# Designing a minibinder for a bacterial MarR family regulator

The target is a bacterial MarR family EPS-associated transcriptional regulator.

Target sequence: MNTGLGLEIQYRLLKLLSNEAGLSQREMAKRIGVSLGIVNVFLADLSRRGLVIVQRTRMIGNRMKYRYLLTSAGMEEKTRLAMNFLKLRIEDYEKIKSEIRELAEEVAPPEEVLLKGRAKGTT

Starting binder: MKLTKEQKEKIYNENYKIAYKFFLNGGFLGKGDAEKYKKMSKKEKEKYIKDFIEISIEMLFDELEE

The predicted pose of the binder on its target:
Amino acid sequence: MNTGLGLEIQYRLLKLLSNEAGLSQREMAKRIGVSLGIVNVFLADLSRRGLVIVQRTRMIGNRMKYRYLLTSAGMEEKTRLAMNFLKLRIEDYEKIKSEIRELAEEVAPPEEVLLKGRAKGTT
Amino acid sequence: MKLTKEQKEKIYNENYKIAYKFFLNGGFLGKGDAEKYKKMSKKEKEKYIKDFIEISIEMLFDELEE
């Protein structure tokens, strides 16, 4: 299951595009730390979903230049993903807090920790 | 700078692999589109992915050939 990675990549792309106009796919890949292929596939998906607009400009020499811009739907999806990502970060915080508590109990004197641990049943 | 045929084939194959895994894992299609994709035959899925990549990969080639 690659759900977390896909959500992260999608969110990072939407966030980049909300903050900076005119980024190339190569620049996006560098900023996120993923391959060009991943950026290309995700941008294609975002564009087909109407979250990103591709602006095409014909350059001198008959070449095309592309700009990737968020639509209003793209901004809404960015917000939705940010909320999902925040939820995941909160869950990670609770897990880390629990792990820290367990480690603290392991390194404390057994007699003292056991007496306190039995008196406090925390989660 | 112009990409060779070999370079384009390598990029295409890499993007195909990525797209295939993306859609296999329930990609970011709308809910109805995701269910429609899951019901496609293997040949239909391959054609869908090929058509998907063909549009996007030309933009990437154009950017790389600048």

All structures and outcomes here are computed predictions, not laboratory measurements.

## 1. Position 62

Q: What does the swap p.Asp62Leu do in the binder's third helix?

A: Predicted affinity decreases, and the starting design remains the incumbent. Aspartate both packs against target Tyr66 and hydrogen-bonds to it. Leucine keeps the packing but has no polar group for the bond, which may explain the decline.

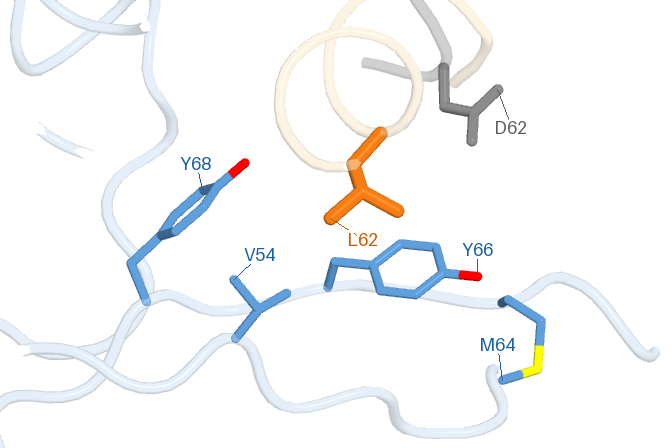
p.Asp62Leu near target Val54, Met64, Tyr66 and Tyr68, with the old side chain gray, the new one orange and target residues blue. Only one of the repeated predictions is pictured each time, with dashes for its possible hydrogen bonds; the text goes by what most predictions agree on, which may be fewer bonds.

## 2. Positions 27 and 29

Q: How do p.Gly27Ala and p.Leu29Gly fare in the loop after the binder's first helix?

A: The candidate outperforms in silico and becomes the incumbent. Gly27 has no stable contact, whereas alanine's backbone hydrogen-bonds to target Gln10. Leu29 only grazes target Asp45 and Arg49, while glycine makes a backbone hydrogen bond to Asp45. The loop may fit better, though neither swap can be credited alone.

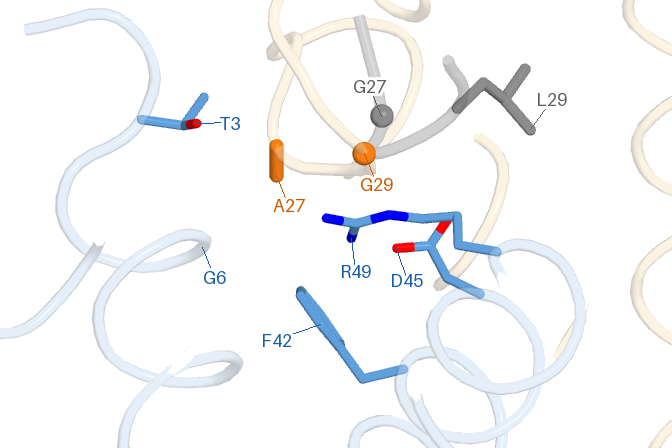
p.Gly27Ala and p.Leu29Gly with target Thr3, Gly6, Phe42, Asp45 and Arg49.

## 3. Position 32

Q: What follows from p.Gly32Lys in the binder's second helix?

A: Predicted affinity increases, so Lys32 joins the incumbent. Neither residue holds a contact with the target, leaving no direct explanation. Lysine favors helices more than glycine does and may steady the fold. Elsewhere, binder Ile55 gains packing on target Ala44, while binder Gly29 loses its hydrogen bond.

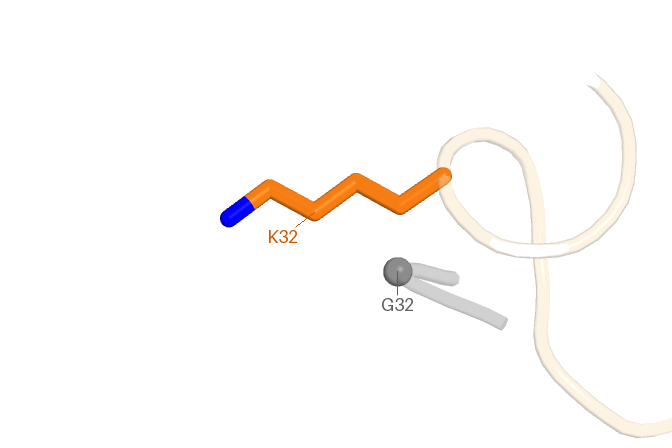
p.Gly32Lys, with no target residue near enough to draw.

## 4. Positions 22 and 59

Q: What happens with p.Phe22Leu in the first helix and p.Met59Phe in the third?

A: The pair underperforms badly in silico and is dropped. Phe22 lies against target Leu5, Gly6 and Phe42, while leucine reaches only Phe42. At binder position 59, phenylalanine keeps target Val54 and Tyr66 but loses Tyr68. A rigid ring may fit this patch less well than flexible methionine, though either swap could be responsible.

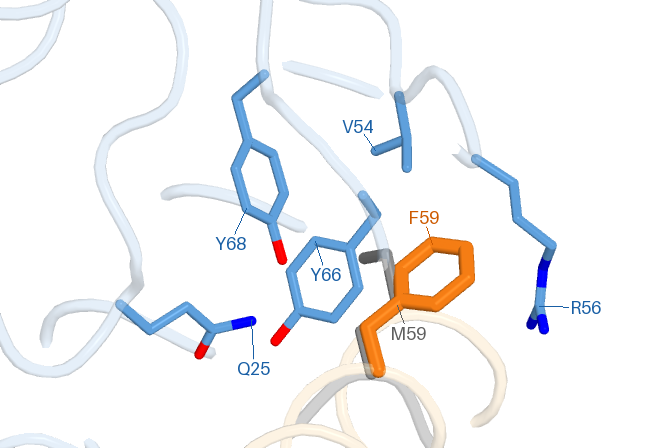
p.Met59Phe among target Gln25, Val54, Arg56, Tyr66 and Tyr68.

## 5. Positions 59 and 62

Q: How does the third helix respond to p.Met59Leu with p.Asp62Ile?

A: Predicted affinity decreases sharply, and the incumbent stays. Where methionine packs against target Val54, Tyr66 and Tyr68, the shorter, branched leucine merely brushes Gln25, Val54 and Tyr68. Isoleucine rests on target Tyr66 without aspartate's hydrogen bond. Both losses plausibly contribute.

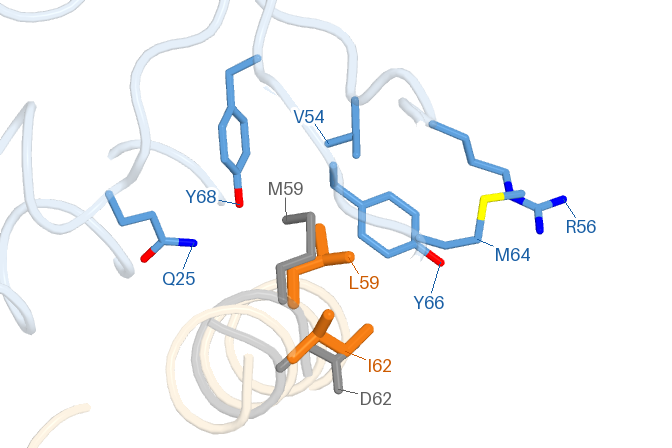
p.Met59Leu and p.Asp62Ile beside target Gln25, Val54, Tyr66 and Tyr68.

## 6. Positions 15 and 62

Q: What comes of p.Asn15Ala in the first helix together with p.Asp62Ser?

A: This candidate underperforms by a wide margin in silico and is discarded. In the incumbent, Asn15 hydrogen-bonds to target Asn40 and touches Val41, while Asp62 bonds to target Tyr66. Shortening both side chains may remove polar anchors, but the candidate cannot be placed reliably on the target, so its contacts are unknown.

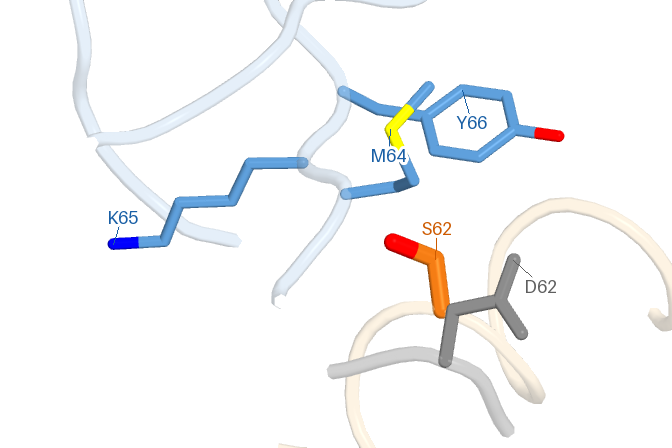
p.Asp62Ser near target Met64, Lys65 and Tyr66.

## 7. Positions 56 and 62

Q: Where do p.Ser56Phe and p.Asp62Glu, both in the third helix, take the design?

A: Predicted affinity decreases steeply, so neither is kept. Glutamate preserves the bond and packing with target Tyr66. Phenylalanine spreads from target Ala44 onto Leu43, Ser47, Val54 and Tyr68, but loses serine's side-chain hydrogen bonding to Asn40. Neighboring binder residues Ile55 and Met59 also lose packing, suggesting crowding, although the ring is not tested alone.

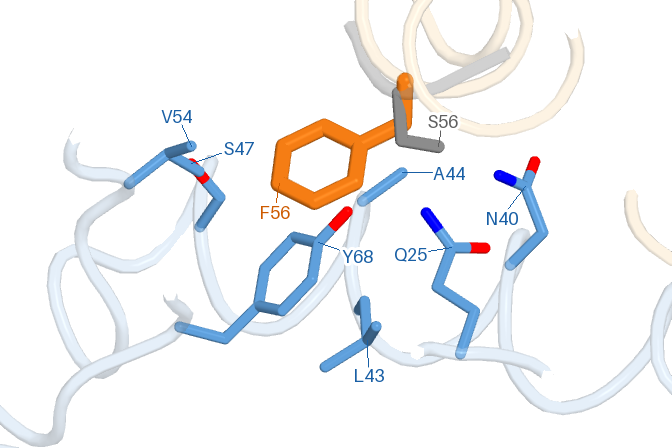
p.Ser56Phe among target Asn40, Leu43, Ala44, Ser47, Val54 and Tyr68.

## 8. Positions 55 and 66

Q: What is the effect of p.Ile55Val in the third helix plus p.Glu66Tyr at the binder's C-terminus?

A: In silico, the candidate heavily underperforms the incumbent, which stands. The smaller valine loses isoleucine's packing on target Ala44 and Arg48. Tyrosine packs against target Arg63 and Lys65, where glutamate only skims Arg63, but it removes a negative charge near those basic residues. Either change could be costly.

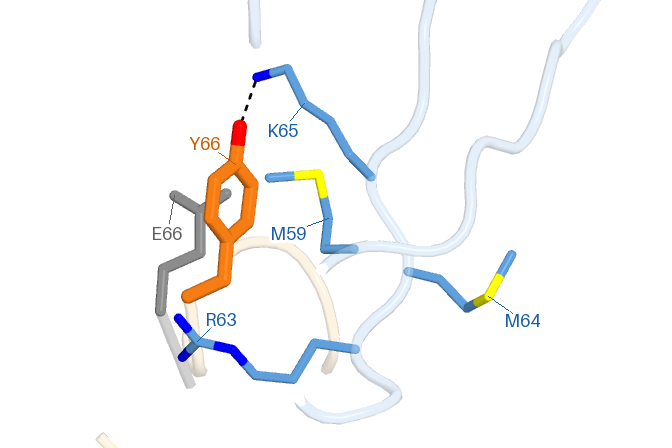
p.Glu66Tyr beside target Met59, Arg63, Met64 and Lys65.

## 9. Position 55

Q: And what about p.Ile55Asp on its own?

A: Predicted affinity decreases, and Ile55 stays. Aspartate could in principle pair with target Arg48, yet it forms no lasting contact, and the packing on target Ala44 and Arg48 disappears. That lost nonpolar contact, or aspartate's weaker preference for helices, may be the cause.

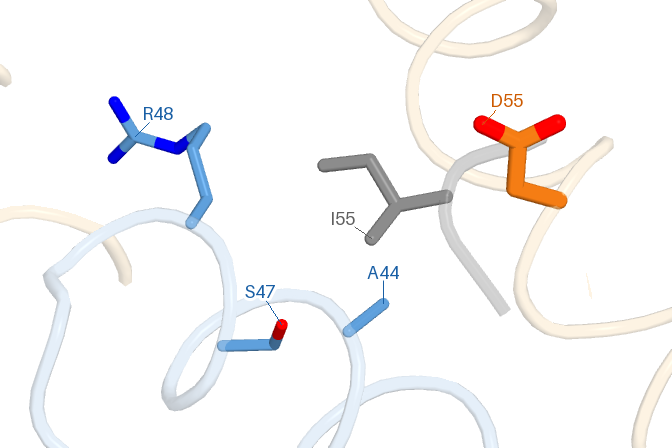
p.Ile55Asp facing target Ala44, Ser47 and Arg48.

## 10. Positions 52 and 63

Q: How do the third-helix swaps p.Phe52Met and p.Glu63Ser turn out?

A: They underperform severely in silico and are set aside. The incumbent's Phe52 covers target Val41, Ala44, Asp45 and Arg48, and its Glu63 hydrogen-bonds to target Ser24 and the backbone of Gln25 and Arg26. No trustworthy binding pose emerges for the candidate. Methionine may lack the necessary breadth, and serine the reach.

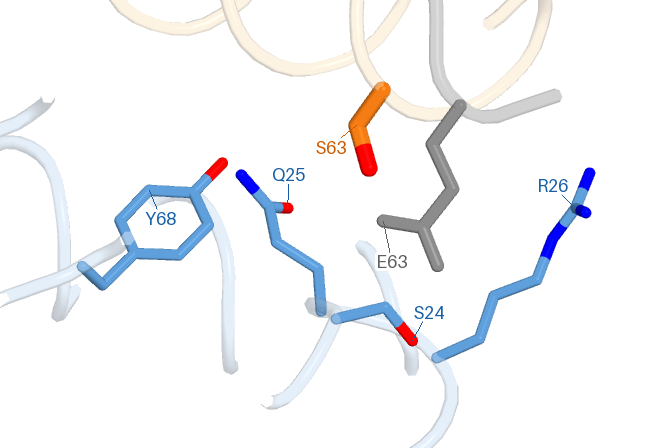
p.Glu63Ser near target Ser24, Gln25, Arg26 and Tyr68.

## 11. Position 19

Q: What does p.Ala19Lys do in the first helix?

A: It brings a large decrease in predicted affinity, and alanine is retained. Ala19 lightly touches target Val41, and a long, charged side chain probably fits poorly against that nonpolar surface. The modelled placement is too uncertain to confirm this.

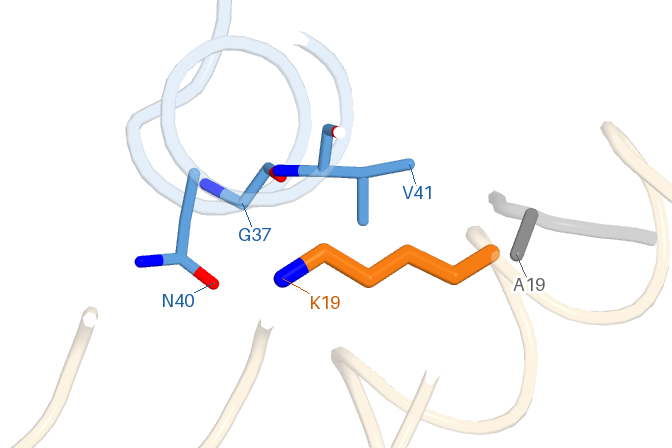
p.Ala19Lys laid onto the earlier design's pose, near target Gly37, Asn40 and Val41.

## 12. Positions 22 and 53

Q: What results from p.Phe22Ala in the first helix and p.Ile53Leu in the third?

A: Predicted affinity increases, and both swaps enter the incumbent. Alanine gives up the ring's contacts with target Leu5, Gly6 and Phe42. Leucine packs against target Val41, which isoleucine does not steadily reach. Meanwhile, binder Gly26 gains a backbone hydrogen bond to target Thr3 and binder Ala27 meets target Met1, although binder Ile55 loses its packing. Removing the ring may let the loop settle, but the swaps' shares cannot be separated.

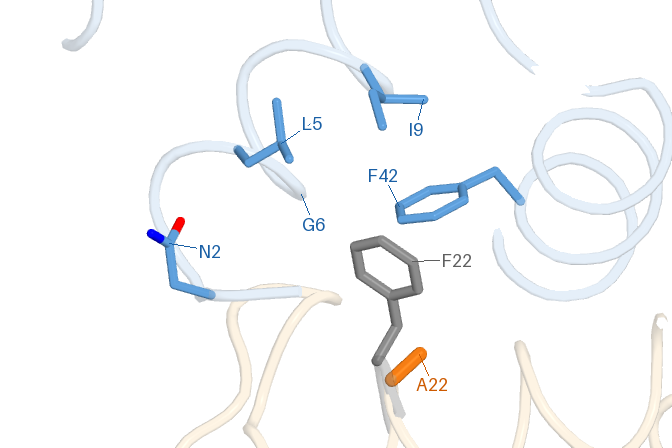
p.Phe22Ala beside target Asn2, Leu5, Gly6, Ile9 and Phe42.

## 13. Positions 52 and 60

Q: How does the design take p.Phe52Tyr and p.Leu60Met in the third helix?

A: Predicted affinity decreases greatly, and both are rejected. Methionine keeps leucine's contacts with target Gln25, Leu36 and Asn40. Tyrosine hydrogen-bonds to the backbone of target Val41 and Asp45 but stops packing on Val41. Target Arg48 also loses its packing with binder Phe23 and its salt bridge with binder Asp33. The added hydroxyl may disturb this cluster, though methionine could contribute to the decline.

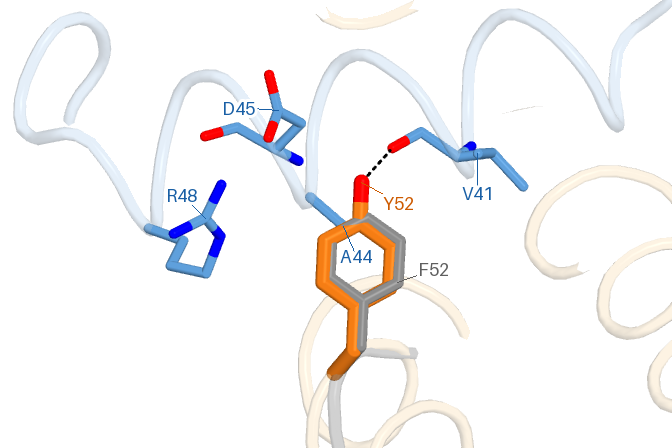
p.Phe52Tyr against target Val41, Ala44, Asp45 and Arg48.

## 14. Positions 23 and 27

Q: What do p.Phe23Gly in the first helix and p.Ala27Leu in the adjoining loop produce?

A: The candidate markedly underperforms in silico, leaving the incumbent unchanged. Glycine loses Phe23's packing on target Arg48 and may loosen the helix. Leucine extends beyond target Met1 to Thr3 and Gly6, and its backbone bonds to Gln10. However, binder Gly26 loses target Thr3 and binder Phe28 loses target Gln10 and Phe42, suggesting a displaced loop.

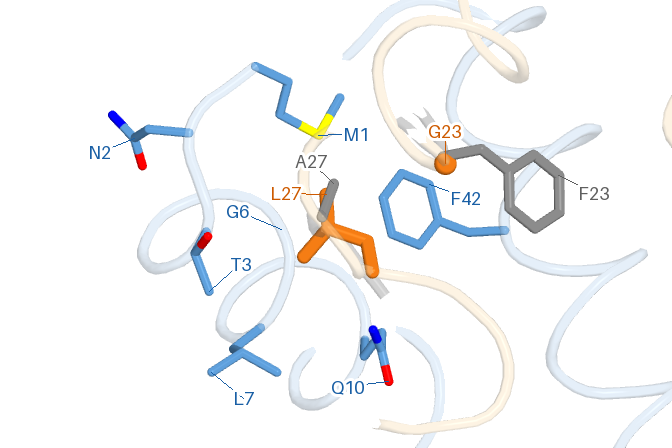
p.Ala27Leu and p.Phe23Gly with target Met1, Thr3, Gly6, Gln10 and Phe42.

## 15. Position 26

Q: What is the consequence of p.Gly26Ser in the same loop?

A: Predicted affinity is essentially unchanged, and the incumbent keeps glycine. Both residues hydrogen-bond to target Thr3 through their backbone, which may explain why a small side chain is tolerated, even though some third-helix contacts shift.

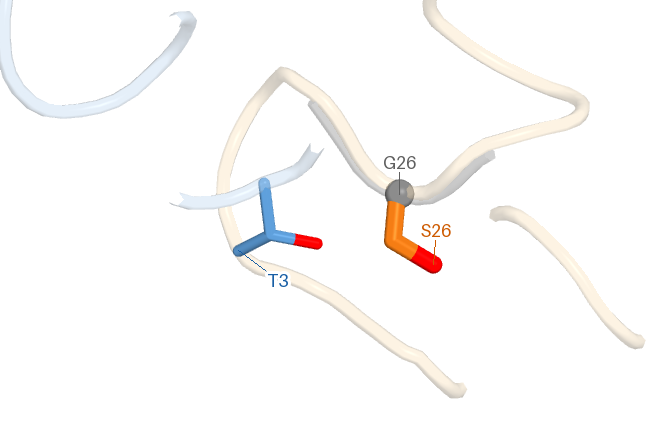
p.Gly26Ser next to target Thr3.

## 16. Positions 27 and 60

Q: How does p.Ala27Tyr in the loop fare alongside p.Leu60Met?

A: The pair underperforms in silico and is not adopted. Tyrosine trades target Met1 for Asn2, Thr3, Gly6 and Phe42, adding a backbone bond to Gln10. As in the Leu27 candidate, binder Gly26 loses its bond to target Thr3, hinting that bulk shifts the loop. Methionine keeps target Leu36 and Asn40 but loses Gln25, so it may share the cost.

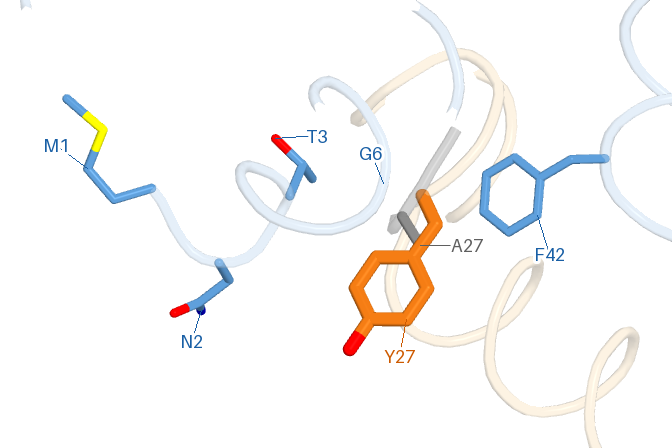
p.Ala27Tyr among target Met1, Asn2, Thr3, Gly6 and Phe42.

## The final design

The best design is candidate 12, carrying p.Phe22Ala, p.Gly27Ala, p.Leu29Gly, p.Gly32Lys and p.Ile53Leu. It far outperforms the starting binder in silico, and its interface is predicted with confidence.

Final binder: MKLTKEQKEKIYNENYKIAYKAFLNGAFGGKKDAEKYKKMSKKEKEKYIKDFLEISIEMLFDELEE

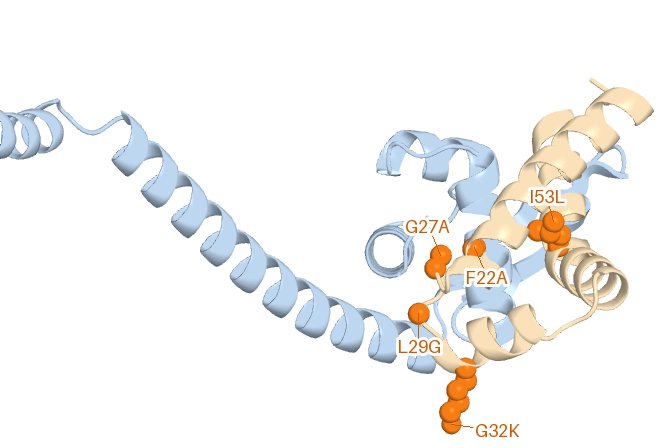
The final complex, with the target pale blue, the binder pale orange and side chains that differ from the start as orange spheres.

## What the target wants

The predictions favor nonpolar cover for the target helix around Val41, supplied by binder Ile18, a small Ala19, Phe28, Phe52 and Leu53. Target Arg48 is met by aromatic Phe23 and Phe52 and acidic Asp33, while target Asn40 takes hydrogen bonds from the binder's compact, polar Asn15 and Ser56.

Further along the binder, flexible Met59 lies on target Val54, Tyr66 and Tyr68, and Leu60 and Leu64 cover target Leu36. Binder Asp62 bonds to target Tyr66, and Glu63 reaches target Tyr68 and the backbone of Gln25. The best models also have small residues at binder positions 22, 26, 27 and 29, with the loop's backbone bonding to target Thr3 and Gln10, and a helix-friendly lysine at binder position 32.

Single swaps argue against lysine at binder position 19, aspartate at 55 and leucine at 62. Paired swaps, less conclusively, argue against bulk at 27 or 56 and against replacing Phe23, Phe52, Met59 or Glu63. Overall, the predictions favor preserving these hydrogen bonds and close fits over adding contacts with larger side chains.